The binder in this tutorial covers a stretch of β-strands and their adjoining loops on LpqH, a lipoprotein from Mycolicibacterium monacense. That surface mixes aromatic, aliphatic and charged side chains. The binder is a 113-residue nanobody with three variable loops, CDR1 to CDR3. Every verdict on binding comes from a prediction of the interface, and the structures too are computed rather than measured.

Target sequence: MNDTAVASLVPRCERRQKYLSVRAGNSRGEITGVLDVGGARPVAKWVKIRDLGGFSGDFWEGGVGSIKTVRNDGDTTELGGTAYGVYTARPHELAQTARFSFEVQC

Starting nanobody: QVQLQESGGGLVQAGGSLRLSCAASGNVTSDTSFGWYRQAPGKEREFVAAILWRDITYYADSVKGRFTISRDNAKNTVYLQMNSLKPEDTAVYYCASDSGLYWGQGTQVTVSS

Modelled complex:
């Protein structure tokens, strides 16, 4: 399962100066994204996925994973890309890349 | 809140080694992800290494095989072991948590040829 569900998660958003932290989760798992929103375009700095679609992993800007979509329009934040991690149901498998996409309305 | 304090920087000859430390306090768990970034004069800050949950590690291509990130959860401390240092490694090194939401003050590393 490479995609994370959108809209079924309870959102939480926090801004600290130029950084916007968006979180969405349910009773099973959570995804958190951190964006630099101080420039002309938002830049995704970090995405943390824990036990969503059975996957736990991270995106780090310039490091692990990749970003395809970053939008911060009005109340809506959208992030899409790839993260590196493991499937929690199969913890003996090597770490691997998985696609993620999530959208939250703050 | 997470508070981060780097130490261990200094002047070293090329081919030498240094170990940087990052003491973390506040709302930190064994599942918190940490990273090291660096910034040389006139350059943008660049990723160096990260240690993720379950101690999964990642390195920038420029430091693979030379640098090792680790942590001691009992001390809430993250380390960057830097071996085979090159003049190009000269920079201020920053410890980060939550991918830049919290940053330390930085520690200067200078590698002379």
């Amino acid at each position: 399962m490479n995609d994370t569900a959108v809209a079924s998660l309870v959102p939480r958003c926090e801004r600290r100066q130029k950084y916007l932290s968006v979180r969405a989760g349910n009773s099973r798992g959570e995804i958190t994204g951190v964006l630099d929103v101080g420039g002309a375009r938002p830049v995704a700095k970090w995405v943390k996925i824990r036990d969503l679609g059975g996957f736990s992993g991270d995106f780090w800007e310039g490091g692990v994973g990749s970003i395809k979509t970053v939008r911060n329009d009005g109340d809506t934040t959208e992030l899409g890309g790839t993260a590196y991690g493991v499937y929690t149901a199969r913890p003996h498998e090597l770490a691997q890349t998985a696609r993620f996409s999530f959208e939250v309305q703050c | 809140q997470v508070q981060l304090q780097e130490s261990g920087g200094g002047l070293v000859q090329a081919g030498g080694s240094l170990r940087l430390s990052c003491a973390a306090s506040g709302n930190v768990t064994s599942d918190t992800s940490f990273g090291w970034y660096r910034q040389a004069p006139g350059k943008e800050r660049e990723f160096v290494a990260a240690i993720l949950w379950r101690d999964i590690t990642y390195y920038a291509d420029s430091v693979k095989g030379r640098f090792t990130i680790s942590r001691d959860n009992a001390k809430n401390t993250v380390y960057l072991q830097m071996n085979s240092l090159k003049p190009e490694d000269t920079a201020v090194y920053y410890c980060a948590s939550d991918s830049g939401l919290y940053w330390g003050q930085g520690t200067q590393v200078t590698v002379s040829s």

Residues are numbered sequentially along each chain, with no antibody numbering scheme. Swaps are always in the binder, and each trial is made on the best design so far, the current lead, and compared with it.

Problem: The binder's Y58, in CDR2, rests against target V64 and Y84. What does the larger ring of Y58→W do?

Solution: Predicted binding stays about the same, and the swap is not kept. Tryptophan meets the same two residues, so its extra surface seems to add little.

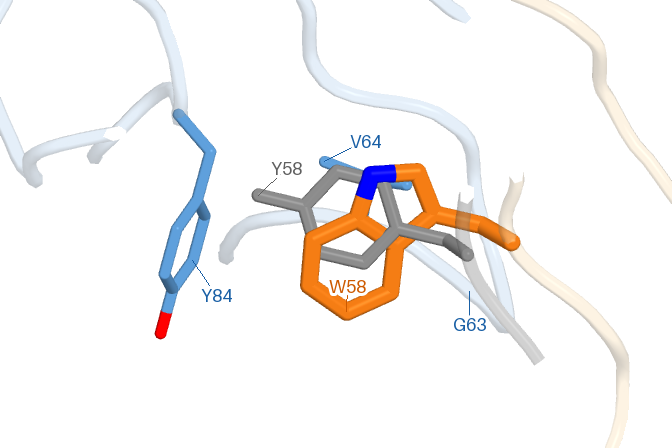
Y58→W beside target G63, V64 and Y84, with the old side chain gray, the new one orange and target residues blue. Throughout, dashed lines are the polar contacts of just the one model drawn; the text counts only contacts that most of the models share.

Problem: G100, in the binder's CDR3, has no steady contact with the target. How does G100→S fare?

Solution: The design is predicted to bind better and becomes the current lead. Serine only grazes target V34 and W46, and the binder's A50 loses contact with target W60, so the contacts do not explain the gain.

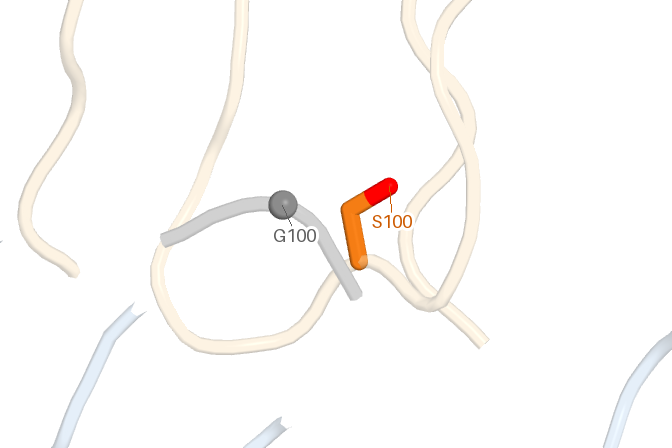
G100→S, with the old binder laid onto the new pose and no target residue close enough to be drawn.

Problem: The binder's L101, also in CDR3, lies against target E14, R16, S21 and V34. What follows from L101→Y?

Solution: The prediction hardly moves, and leucine stays. Tyrosine keeps target R16 and V34 and reaches Y19, but leaves E14 and S21, apparently an even trade.

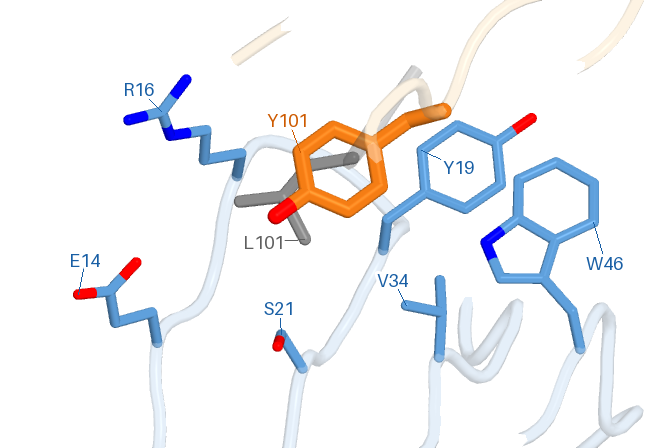
L101→Y among target E14, R16, Y19, S21, V34 and W46.

Problem: In CDR1, the binder's D31 makes a backbone hydrogen bond to target R50. In CDR2, I56 sits against target Y84 and A95. What happens with D31→H + I56→R?

Solution: This pair is predicted to bind far worse and is dropped. Histidine keeps the backbone bond, but arginine gives up both of isoleucine's partners and just brushes target V86. The binder's S33 also loses its hydrogen bond to target D58. A long, charged side chain may suit that nonpolar patch poorly, though either swap could be responsible.

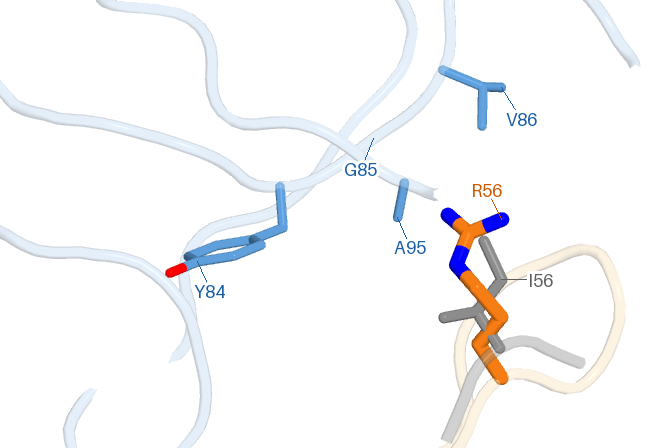
I56→R near target Y84, G85, V86 and A95.

Problem: The binder's G35 lightly touches target W60. Its D98, in CDR3, forms salt bridges with target K48 and R50 while lying near the like-charged target D58. What comes of G35→L + D98→P?

Solution: Predicted binding is far worse, and the pair is discarded. The model cannot place this binder with confidence, so there are no new contacts to read. Leucine may crowd the interface, and proline may distort CDR3, but this trial cannot separate the two.

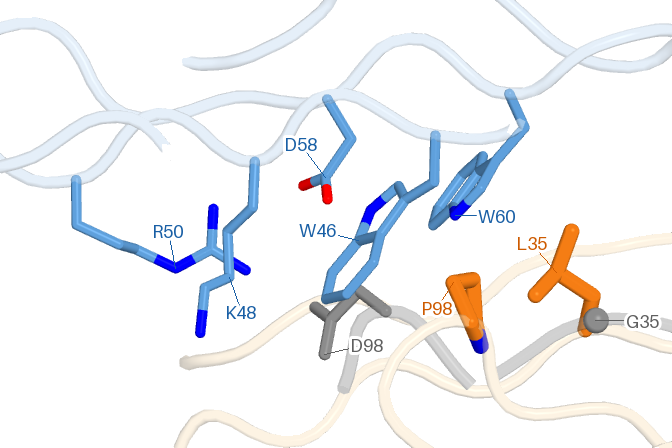
G35→L + D98→P with target W46, K48, R50, D58 and W60.

Problem: The binder's S33, in CDR1, hydrogen bonds to target R50 and D58 and leans on W60, which the neighboring binder residue F34 just reaches. How does S33→D + F34→N compare?

Solution: It is predicted to bind worse, so the current lead stands. The new aspartate forms a salt bridge with target R50 but sits close to the negative target D58, and the binder's D98 loses its own bridge to R50. Asparagine still grazes target W60. Crowded negative charge is one plausible cause, and losing a phenylalanine that may support the binder's fold is another.

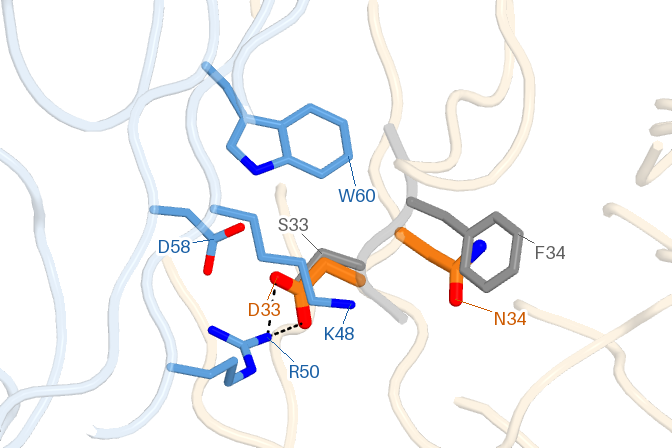
S33→D + F34→N beside target K48, R50, D58 and W60.

Problem: The binder's D98 pairs with target K48 and R50, close to target D58, while its L101 contacts target E14, R16, S21 and V34. What is the effect of D98→N + L101→F?

Solution: Better binding is predicted, and both swaps enter the current lead. Asparagine gives up the salt bridges but hydrogen bonds to target D58, makes a backbone hydrogen bond to K48, and nestles against W46, K48 and W60. Phenylalanine lies across target E14, R16, Y19 and S21, with a backbone hydrogen bond to K45. Replacing a repulsion with a hydrogen bond probably helps, though neither swap can be credited alone.

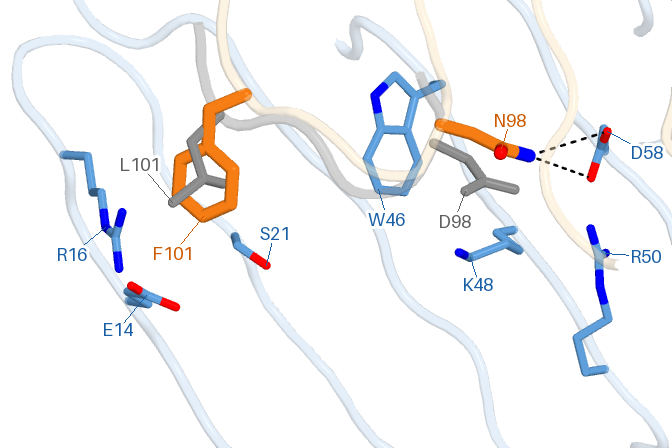
D98→N + L101→F with target E14, R16, S21, W46, K48, R50 and D58.

Problem: R54, in the binder's CDR2, touches target V86 and hydrogen bonds to the backbone of target P91. What does R54→L change?

Solution: The design is predicted to bind about as well, and arginine remains. Leucine keeps the contact with target V86 and loses the hydrogen bond, suggesting that this bond contributes little.

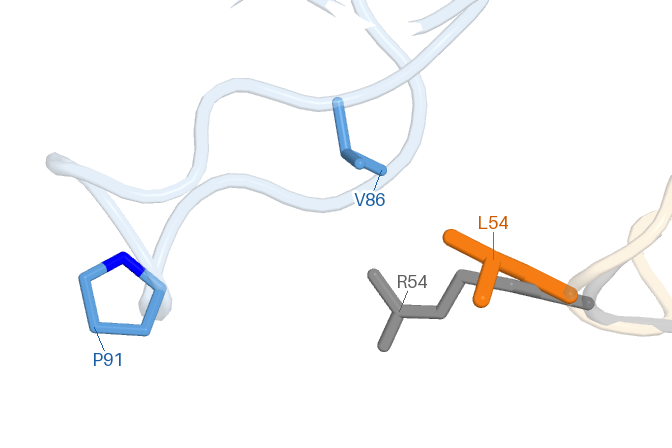
R54→L next to target V86 and P91.

Problem: The binder's G35 still only skims target W60. What does G35→L do by itself?

Solution: The variant is predicted to bind far worse and is set aside. Leucine does press against target W60, but the binder's S33 loses that same ring, its Y37 loses target E61, and its W53 loses target D58. Glycine probably leaves room that the tryptophan needs, and filling it disturbs the surrounding fit.

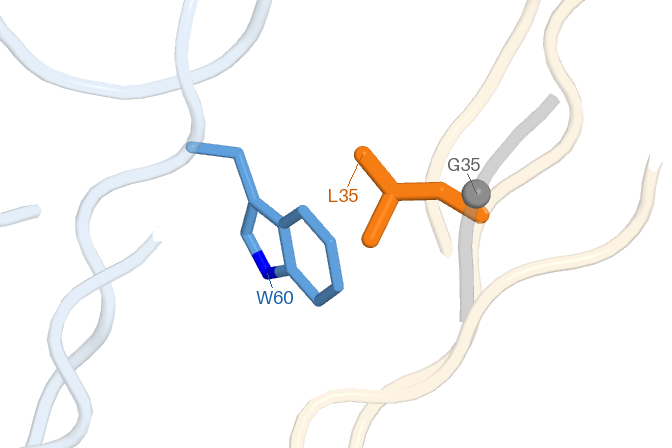
G35→L beside target W60.

Problem: At the start of CDR3, the binder's A96 rests on target W60, and S97 makes a backbone hydrogen bond to target W46. How does A96→P + S97→R turn out?

Solution: Binding is predicted to be worse, and neither swap survives. Proline scarcely reaches target W60, and arginine finds no steady partner. Other contacts shift in both directions. The pair may reshape the base of the loop, loosening its fit against both tryptophans.

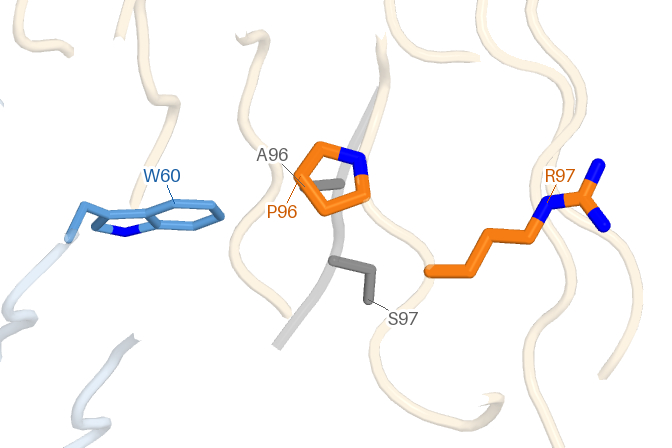
A96→P + S97→R near target W60, with the old binder laid onto the new pose.

Problem: The binder's D31 lies against target R50 and bonds to it through the backbone. Its F101 covers target E14, R16, Y19 and S21 and has a backbone bond to K45. What results from D31→E + F101→I?

Solution: This design is predicted to bind worse and is not carried forward. Glutamate preserves aspartate's contacts. Isoleucine retains the backbone bond but packs only against target R16 and V34. Its reduced coverage is a possible cause, though the swap is not tested alone.

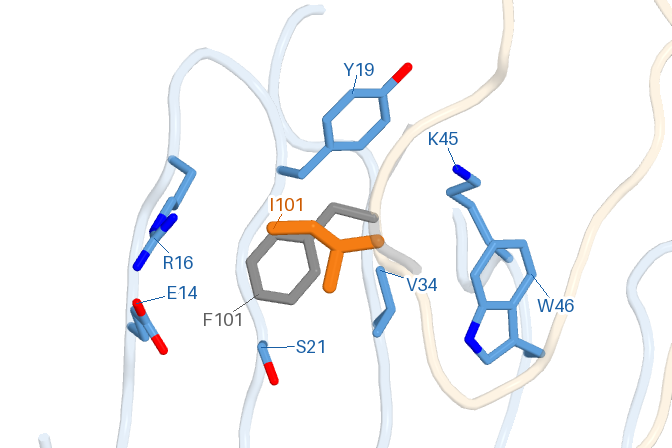
F101→I among target E14, R16, Y19, S21, V34, K45 and W46.

Problem: T32, in the binder's CDR1, makes no lasting contact with the target. Does T32→A matter?

Solution: Predicted binding is essentially unchanged, so threonine stays. Alanine makes no steady contact either. The binder's D31 gains a salt bridge to target K48 while its N98 and S99 lose hydrogen bonds to that lysine, changes that may offset each other.

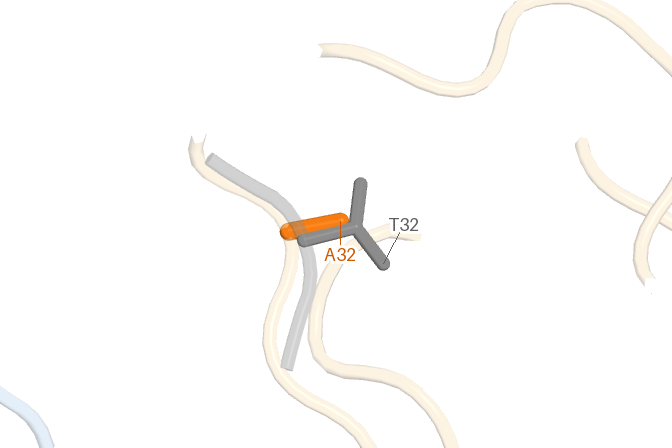
T32→A, with no target residue close enough to be drawn.

Problem: In the current lead, the binder's Y58 lies against target G63 and V64. What happens with Y58→Q?

Solution: Glutamine is predicted to bind better and joins the current lead. It contacts target V64 and Y84, and the binder's I56 gains contact with Y84 too. Since tryptophan brought no gain here, a slimmer, flexible side chain may let CDR2 settle more comfortably than a ring does.

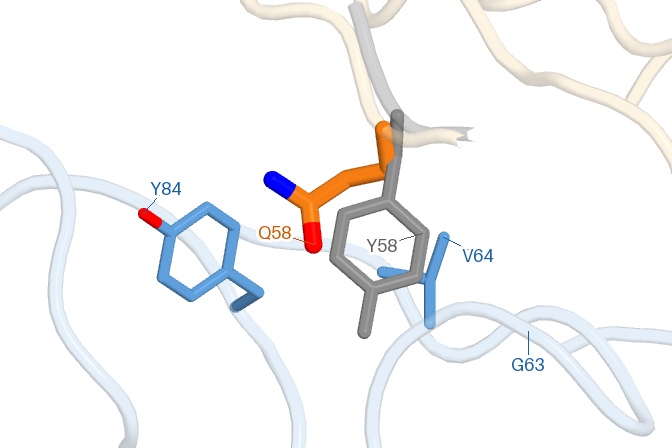
Y58→Q beside target G63, V64 and Y84.

Problem: The binder's S33 hydrogen bonds to target D58 and touches W60, while its Y102, in CDR3, rests on target Y19. What does S33→N + Y102→P bring?

Solution: The prediction is for far worse binding, and the pair is rejected. Asparagine keeps serine's contacts, but proline has no steady partner, and the binder's S97 loses its backbone bond to target W46. Proline restricts the backbone and lacks an amide hydrogen, so a distorted CDR3 is plausible, although asparagine may share the blame.

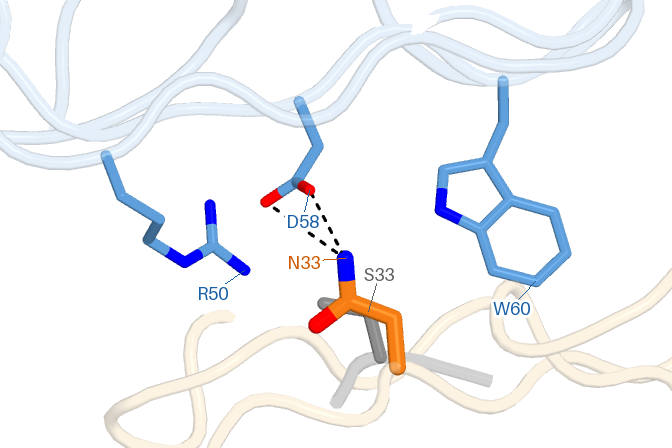
S33→N with target R50, D58 and W60.

Problem: The binder's W53, in CDR2, lies on target R50, S56 and G57, and its S100 makes a backbone hydrogen bond to target W46. How does W53→V + S100→G fare?

Solution: The pair is predicted to bind better and gives the new current lead. Valine still meets target R50 and S56, while glycine only brushes V34 and W46. CDR3 loses backbone bonds to target K45, W46 and K48, but the binder's S33 gains a hydrogen bond to target R50, and its R54 and Y102 gain contact with target V86 and R16, respectively. Less bulk at position 53 may ease the fit, but the credit cannot be divided. Serine helped earlier at position 100, so the preference there may depend on the other residues.

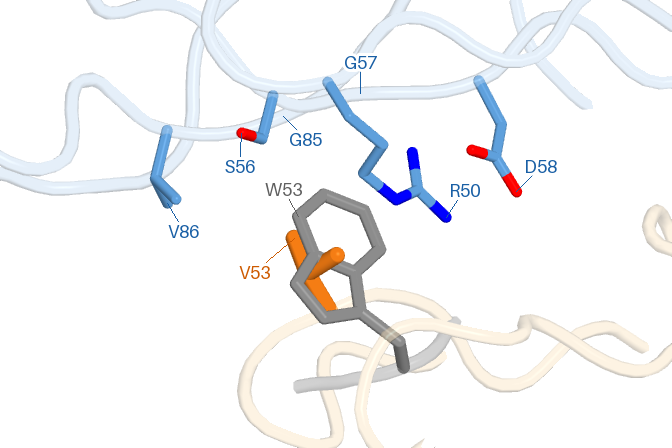
W53→V near target R50, S56, G57, D58 and V86.

Problem: The binder's G100 grazes target V34 and W46, and its F101 spans target E14, R16, Y19 and S21. What is the result of G100→D + F101→H?

Solution: Predicted binding is about level, and the current lead is retained. Aspartate just reaches target R16, histidine has no steady contact, and the binder's S99 loses its hydrogen bond to target K48. The contacts do not explain why these losses cost so little, which cautions against calling phenylalanine essential.

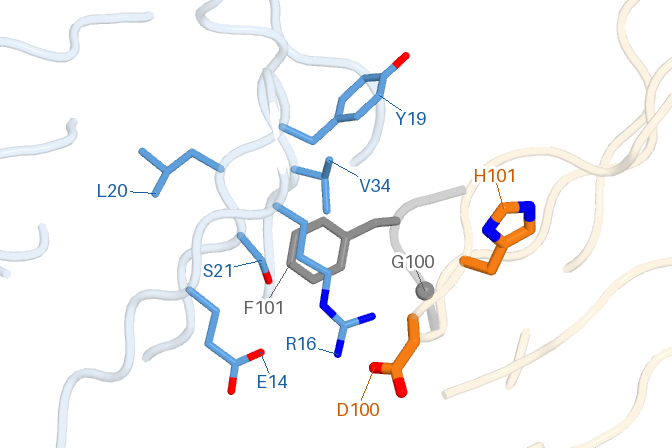
G100→D + F101→H among target E14, R16, Y19, L20, S21 and V34.

The best design overall carries W53→V + Y58→Q + D98→N + L101→F, with position 100 back at glycine. It is predicted to bind far better than the starting nanobody, and its modelled interface is confident.

Final nanobody: QVQLQESGGGLVQAGGSLRLSCAASGNVTSDTSFGWYRQAPGKEREFVAAILVRDITQYADSVKGRFTISRDNAKNTVYLQMNSLKPEDTAVYYCASNSGFYWGQGTQVTVSS

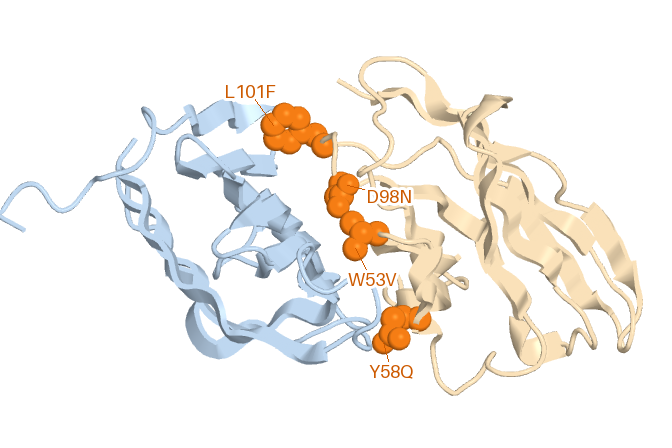
The whole final complex, with the target pale blue, the binder pale orange and side chains that differ from the start as orange spheres.

The predictions favor a binder that surrounds target W60 without crowding it. Binder Y37 and F47 from the framework, together with the small S33, A50 and A96, line that ring, while G35 leaves it room. At target K48, R50 and D58, where opposite charges lie close together, the favored design uses neutral hydrogen-bonding side chains at binder S33, N98 and S99, with the acidic D31 pairing with target R50.

In CDR2, the predictions favor moderate size: binder V53 against target R50 and S56, nonpolar I56 against target Y84 and A95, and Q58 against target V64 and Y84. Binder F101 and Y102 cover the strand surface around target R16, though the case for a particular side chain at 101 is mixed. Binder positions 32 and 54 tolerate the swaps tried.

The clearest thing to avoid is bulk at binder position 35. On the weaker evidence of paired swaps, the predictions also disfavor proline in CDR3, arginine at binder position 56 and added negative charge beside target D58.